The target is the YbjN domain-containing protein from Candidatus Phosphoribacter hodrii.

Target sequence: MGFFNNAKLEPTPELAPLTKERIKATLEASSWSYHVDSDGDIGSGWDHGVIWFFTYGNQAEILQVRGIWDGKLSPDDLPQALDVVNEWNCDRLFPKVYARINDEGQLRVISEHTLDYEHGLTDEQLNLHVNTGIATSCQLWERLNEAFPEAAAAAAAE

Starting minibinder: RYSLEEAKEKTHKLYAENLLKALEEGDEEGIRSLIRQFAEFLYVVDEIDDEEEIYEIIEEQLKKYQ

Predicted structure:
Amino acid sequence: MGFFNNAKLEPTPELAPLTKERIKATLEASSWSYHVDSDGDIGSGWDHGVIWFFTYGNQAEILQVRGIWDGKLSPDDLPQALDVVNEWNCDRLFPKVYARINDEGQLRVISEHTLDYEHGLTDEQLNLHVNTGIATSCQLWERLNEAFPEAAAAAAAE
Amino acid sequence: RYSLEEAKEKTHKLYAENLLKALEEGDEEGIRSLIRQFAEFLYVVDEIDDEEEIYEIIEEQLKKYQ
């Protein structure tokens, strides 16, 4: 009740272009450690996976928060992995999830939270995209650890 | 390396602190925008689907970080 009784007219926050500098600033505001690789891609390590913050589009206007689960599955796990992934996508708003066999013959589970900011975004919108992408990837990984406990244990031991 | 609980806690803190600043400044549109965003996070991540409970949690977080 009392928190909202002092509102005053203020200017609308400006939309500004998405930039990697703004993504880094958002991570720093939350005190999240990150690294920048040789391609300029921003990455962050988490208990059960890695999160990457990619920009796409001709003007780098598309933000994708990509989660890569630490578990390394066999191609034989594909039917079970597809069931888990499909159930997730049916039950959750975010992120998009898929399973794919990589060049090393491992079945990996990937999450992607992707939005187009052709007309820019506020800092608050960027904060929400980044933090939701991080948190929902972590939630996905906990479910994957439950579904594939041997893969989770193996990843933790590495 | 960071946990899901750390992600939730720091995100709650970030929204609460930004909302407290908007309240102090009387930024009416900022207040509405931050409340909608914080509520969306609680709905999606904390899986709270009751609107009254969401607002109670937002108020609790504001008190925590005053």

All structures here are models, and every effect on binding is a computed estimate that has not been tested experimentally.

The first step, K10Q in the binder's first helix, ranks far higher than the starting design. Both lysine and glutamine lie against target W32, while binder A7 loses its contact with that tryptophan. A shorter, uncharged side chain may suit this spot better, but the contacts do not explain so large a gain. K10Q becomes the baseline.

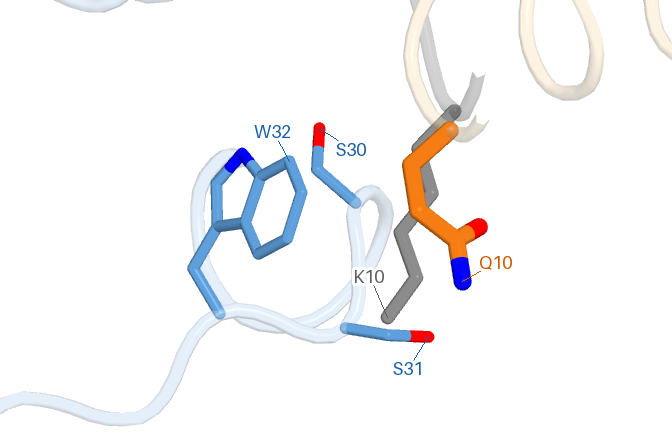
K10Q near target S30, S31 and W32, with the old side chain in gray, the new one in orange and target residues in blue. These views use one predicted model apiece and draw its polar contacts as dashes; the text goes by what most predictions agree on, which may be fewer bonds.

A7F, in the same helix, is predicted to be deleterious and is dropped. Alanine fits against target W46 and A135, and phenylalanine extends that reach to W32, N131 and I134. However, binder T11 loses both its hydrogen bond and its packing with target N131, and binder F41 leaves target A135. The ring appears to make room for itself at its neighbors' expense.

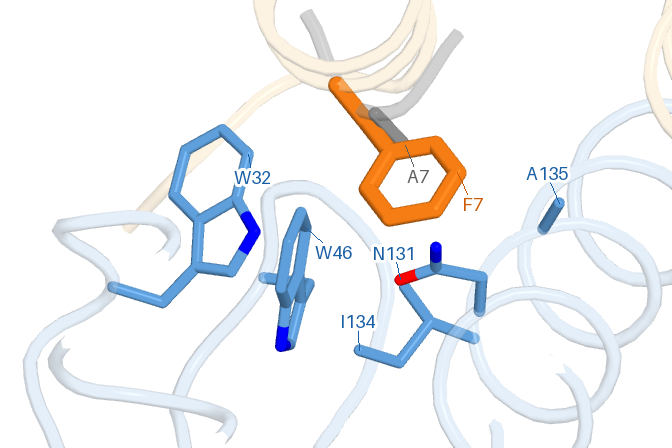
A7F among target W32, W46, N131, I134 and A135.

With L4R, the design is expected to be a much weaker binder. The leucine, near the start of the first helix, rests on target A135, C138, Q139 and E142, whereas the arginine variant has no reliably modeled position on the target. Although E142 offers an opposite charge, this patch seems to need compact, nonpolar packing. Leucine stays.

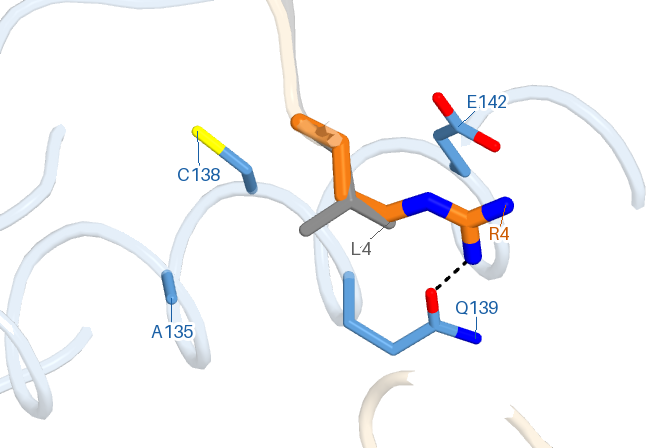
L4R beside target A135, C138, Q139 and E142.

Y2G/A7F is strongly disfavored by the calculation and is discarded. Y2, in the binder's N-terminal loop, lies against target W32 and W46, hydrogen-bonds to the side chain and backbone of S33, and pairs its backbone with that of D47. Glycine keeps only the backbone pairing, while F7 makes the same trade as before. New contacts from binder E6 to target W32 and from binder R36 to target E124 do not compensate. Since A7F alone costs less, removing the tyrosine probably adds a penalty of its own.

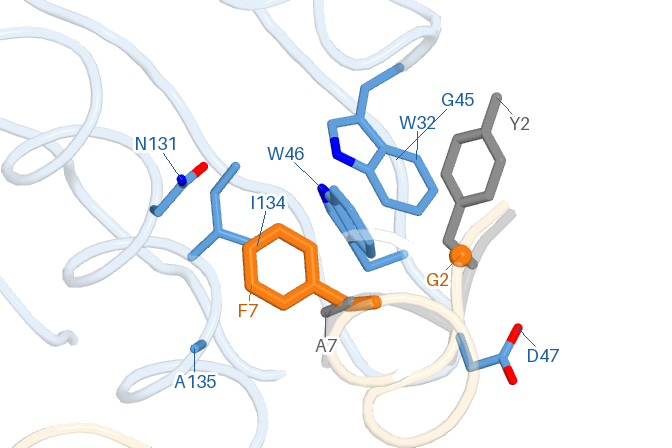
Y2G/A7F with target W32, G45, W46, D47, N131, I134 and A135.

The charge reversal K8E ranks lower, so it is not kept. This first-helix position only grazes target Q139 with either side chain, and the variant adds packing between binder E47 and target R92. Nothing in these contacts accounts for the decline.

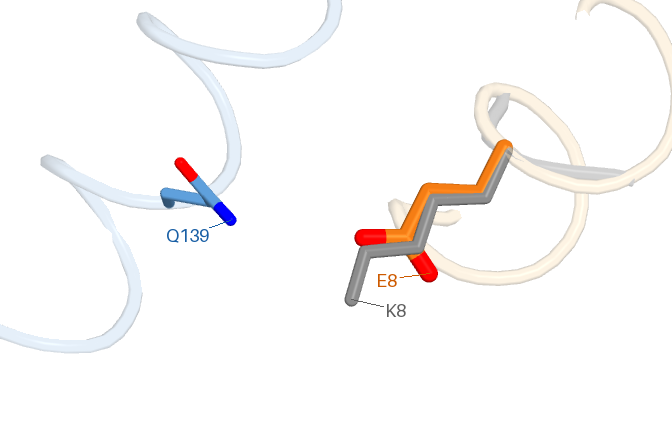
K8E next to target Q139.

The calculation disfavors E28T/L34F, a pair in the second helix, and the baseline stands. Position 28 has no consistent contact with the target before or after. At position 34, phenylalanine turns a marginal contact with target E124 into fuller packing. An aromatic ring may be a poor partner for a carboxylate, or the β-branched threonine may suit the helix less well, but the two effects cannot be separated.

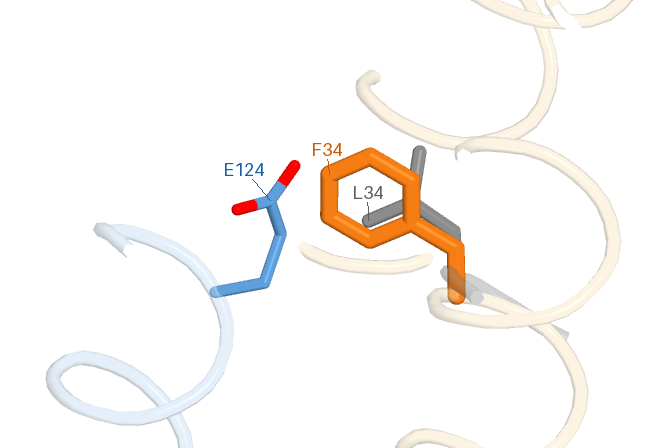
L34F next to target E124.

K8H is predicted to be deleterious and is set aside. Histidine gives up the lysine's faint contact with target Q139, while binder E47 again settles against target R92. Both replacements at position 8 remove a long, positively charged side chain, so length or charge may matter more than the sparse contacts suggest.

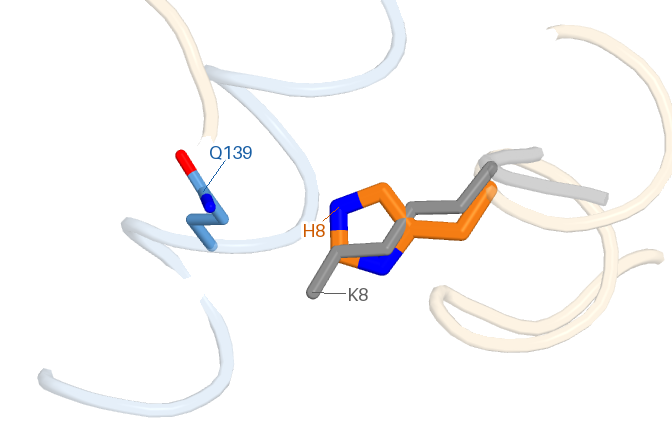
K8H next to target Q139.

Y2E ranks far below the baseline and is rejected. Glutamate still touches target W32 and W46 and keeps the backbone pairing with D47, but both hydrogen bonds to S33 disappear and the binder shifts. Binder L4 leaves target A135, T11 loses its bond to target N131, and Q37 leaves target E124. In exchange, binder E6, L14 and Y15 reach target W32, N131 and T132, respectively. The tyrosine's ring and S33 bonds probably help hold the whole binder in register.

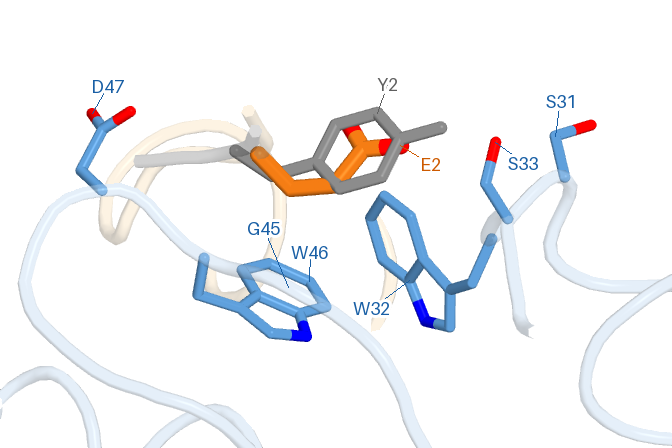
Y2E with target S31, W32, S33, G45, W46 and D47.

For Y15E/F41D, the calculation predicts a much weaker binder, and neither substitution is kept. Y15, in the first helix, only brushes target N127 and L128, but F41, in the second, covers L128, N131, T132 and A135. With two acids in their place, the model finds no dependable binding arrangement. Putting a carboxylate on the patch that F41 covers is the likelier cause, though it is not tested alone.

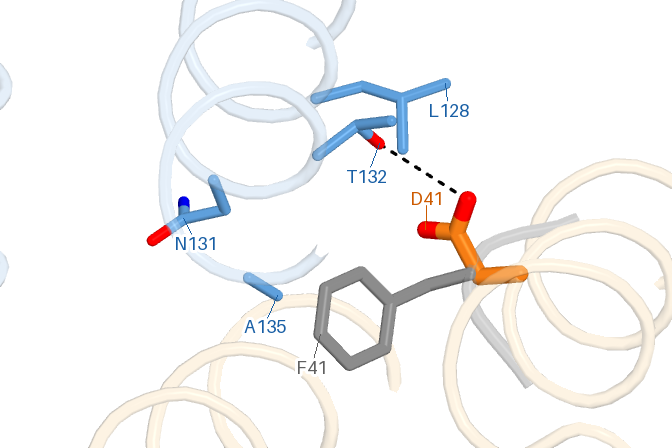
F41D with target L128, N131, T132 and A135.

Q37H/F41R, both in the second helix, ranks far lower and is abandoned. Q37 lies along target E124 and L128, one turn from F41, and the variant cannot be placed on the target with confidence. Charges of both signs at position 41 now accompany a large drop. That suggests a need for a hydrophobic side chain, although each came with a second substitution.

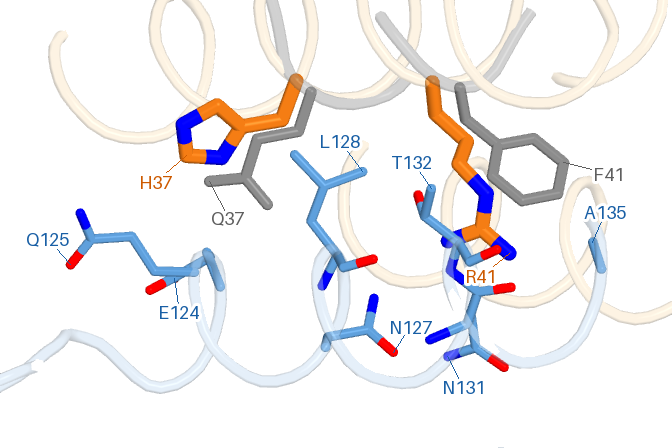
Q37H/F41R superimposed on the baseline pose, with target E124, Q125, N127, L128, N131, T132 and A135.

Y2K/Y15R is expected to be a weaker binder, leaving the baseline unchanged. Lysine keeps contact with target W32, W46 and D47 and hydrogen-bonds to S33, S44 and the backbone of G45, but loses the bond to the S33 backbone. R15 turns a slight contact into a hydrogen bond with target N127, and binder L14 and Y43 gain packing on target A29 and L93. The added polar contacts may not repay the loss of two aromatic rings. Every replacement of Y2 so far gives up both its ring and its bond to the S33 backbone.

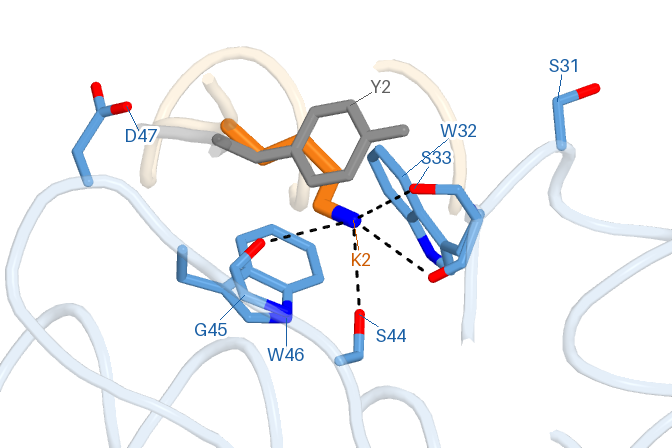
Y2K with target S31, W32, S33, S44, G45, W46 and D47.

The first-helix pair A7D/L14N is predicted to be strongly deleterious and is not adopted. Aspartate retains the alanine's contacts with target W46 and A135 and adds W32, placing a charge in largely nonpolar surroundings. L14 only skims target A29, S30, N127 and N131, whereas asparagine touches and hydrogen-bonds to S30. Binder L4 loses target A135, and T11 loses its bond to target N131. Burial of the aspartate is a plausible cause, but a share for L14N cannot be excluded.

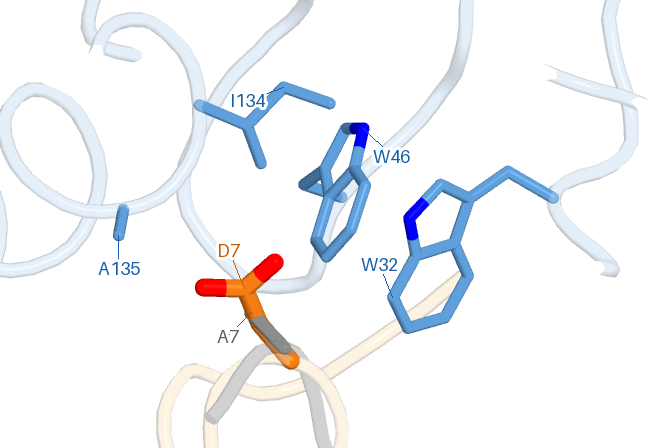
A7D among target W32, W46, I134 and A135.

E6D, early in the first helix, is favored by the calculation. Glutamate hardly reaches target W32, while the shorter aspartate packs against it with the same charge, and this closer fit may explain the gain. Binder T11 loses its hydrogen bond to target N131 here too, so that loss alone need not lower a design's rank. The baseline is now E6D/K10Q.

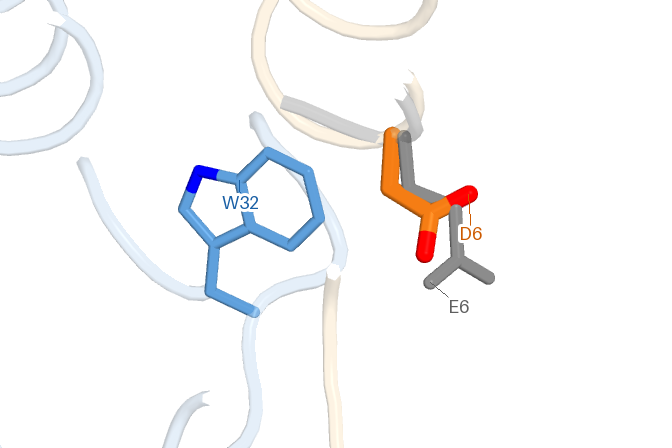
E6D next to target W32.

On this baseline, A7F ranks far lower and is left out. The ring again spreads from target W46 and A135 to W32, N131 and I134, and this time the binder shifts. Binder Y2 gains packing on target S33, but D6, Q10 and T11 lose theirs on target W32, S30 and N131, respectively. A penalty on two backgrounds supports the inference that position 7 needs to stay small.

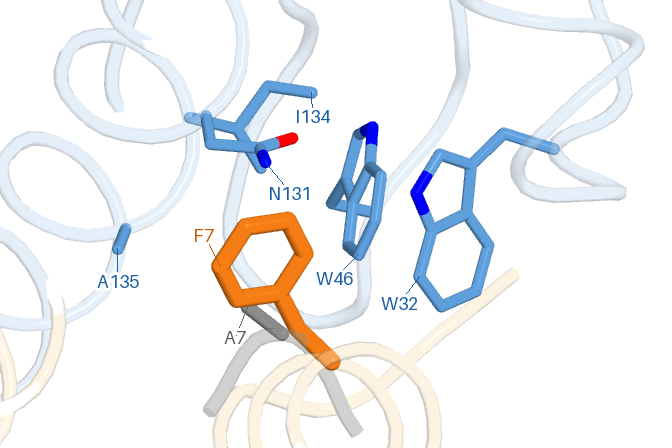
A7F in the E6D/K10Q design, among target W32, W46, N131, I134 and A135.

R1Q/L14V is expected to be a much stronger binder. At the N-terminus, arginine and glutamine both make only glancing contact with target G45, W46 and D47, and glutamine also brushes S33. At position 14, a loose approach to target A29, S30 and N127 becomes packing on N127 and L128. Binder K8 now hydrogen-bonds to target Q139 and T11 to the backbone of target N131, while Q10 moves its bond from the backbone of target S30 to the side chain. Binder L4 and Q37 lose target A135 and E124. The compact valine may seat the first helix better, but neither substitution is tested alone. Both join the baseline.

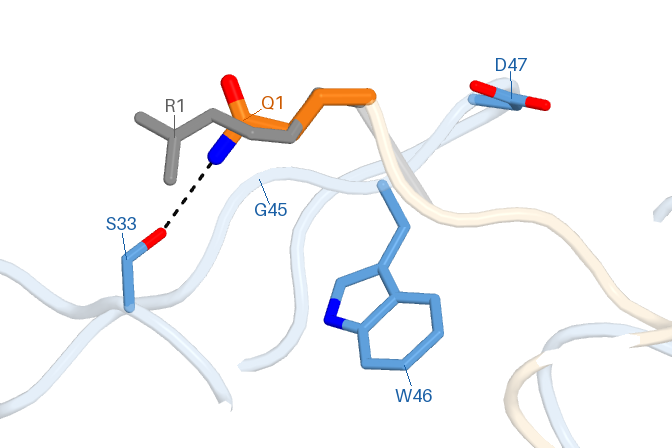
R1Q with target S33, G45, W46 and D47.

S3D, in the N-terminal loop, is strongly disfavored and is not carried forward. Serine sits lightly beside target W46 and D47, whereas aspartate presses against D47, bringing two negative charges together. Binder D6 leaves target W32, K8 loses its bond to target Q139, and Q10 reverts to the backbone of target S30. Binder Y2 gains a bond to target D47 and Q37 regains target E124, but charge repulsion probably outweighs both.

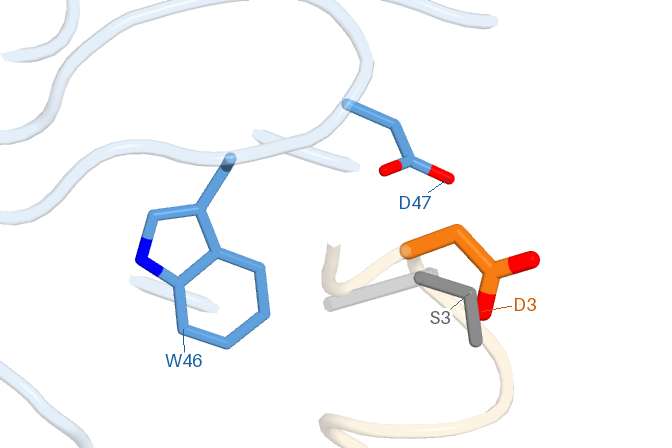
S3D beside target W46 and D47.

E47D, in the loop after the binder's second helix, is predicted to be neutral. Glutamate forms salt bridges with target R92 and R143. The shorter aspartate keeps only R92 and comes close to the like-charged target D91. These changes look unfavorable yet have little effect on the ranking, perhaps because the site is exposed to solvent. The baseline retains E47.

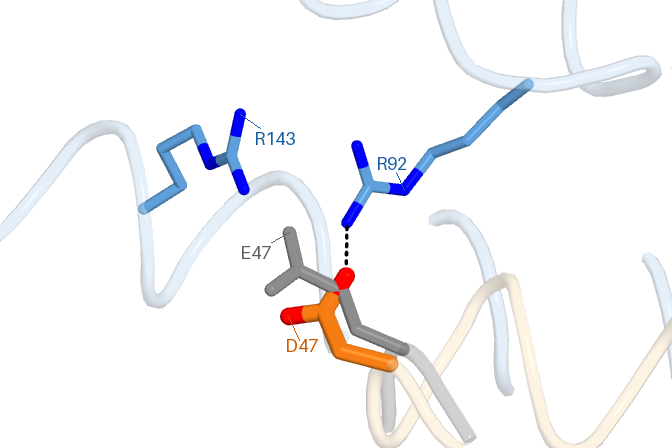
E47D near target R92 and R143.

The best design is R1Q/E6D/K10Q/L14V, which ranks far above the start and has a confidently modeled interface.

Final sequence: QYSLEDAKEQTHKVYAENLLKALEEGDEEGIRSLIRQFAEFLYVVDEIDDEEEIYEIIEEQLKKYQ

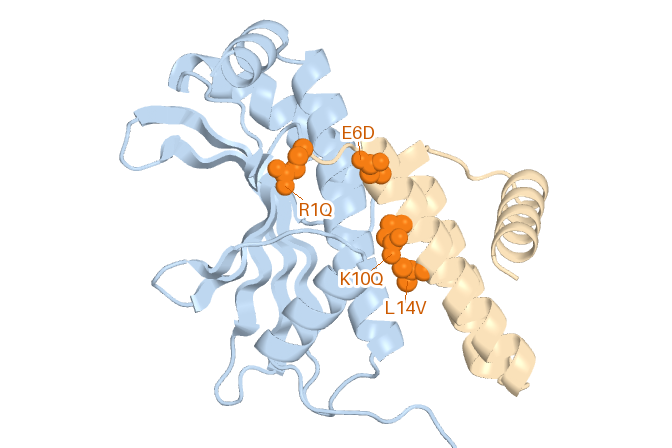
The final complex, with the target in pale blue, the binder in pale orange and side chains that differ from the start as orange spheres.

Against this target, the predictions favor a binder that engages W32 and W46 together with the helical face running from E124 to E142. Around the tryptophans, they favor tyrosine at binder position 2, which also hydrogen-bonds to target S33, a small alanine at 7, aspartate over glutamate at 6, and glutamine over lysine at 10, beside target S30. Along the helical face, they support leucine at 4 against target C138, Q139 and E142, and lysine at 8 near Q139. Evidence from paired substitutions also supports phenylalanine at 41, which ends up on target A135 and T136, and valine at 14 on N127 and L128, accompanied by glutamine at 1. Either acid serves at binder position 47, opposite target R92.

The calculations argue against bulk at position 7, arginine at 4, replacing the tyrosine at 2, and an acid at 3 beside target D47, and probably against charges at 7 or 41. Extra contacts are not enough in these models: several variants gain them and still rank lower, often while disturbing the fit of neighboring residues.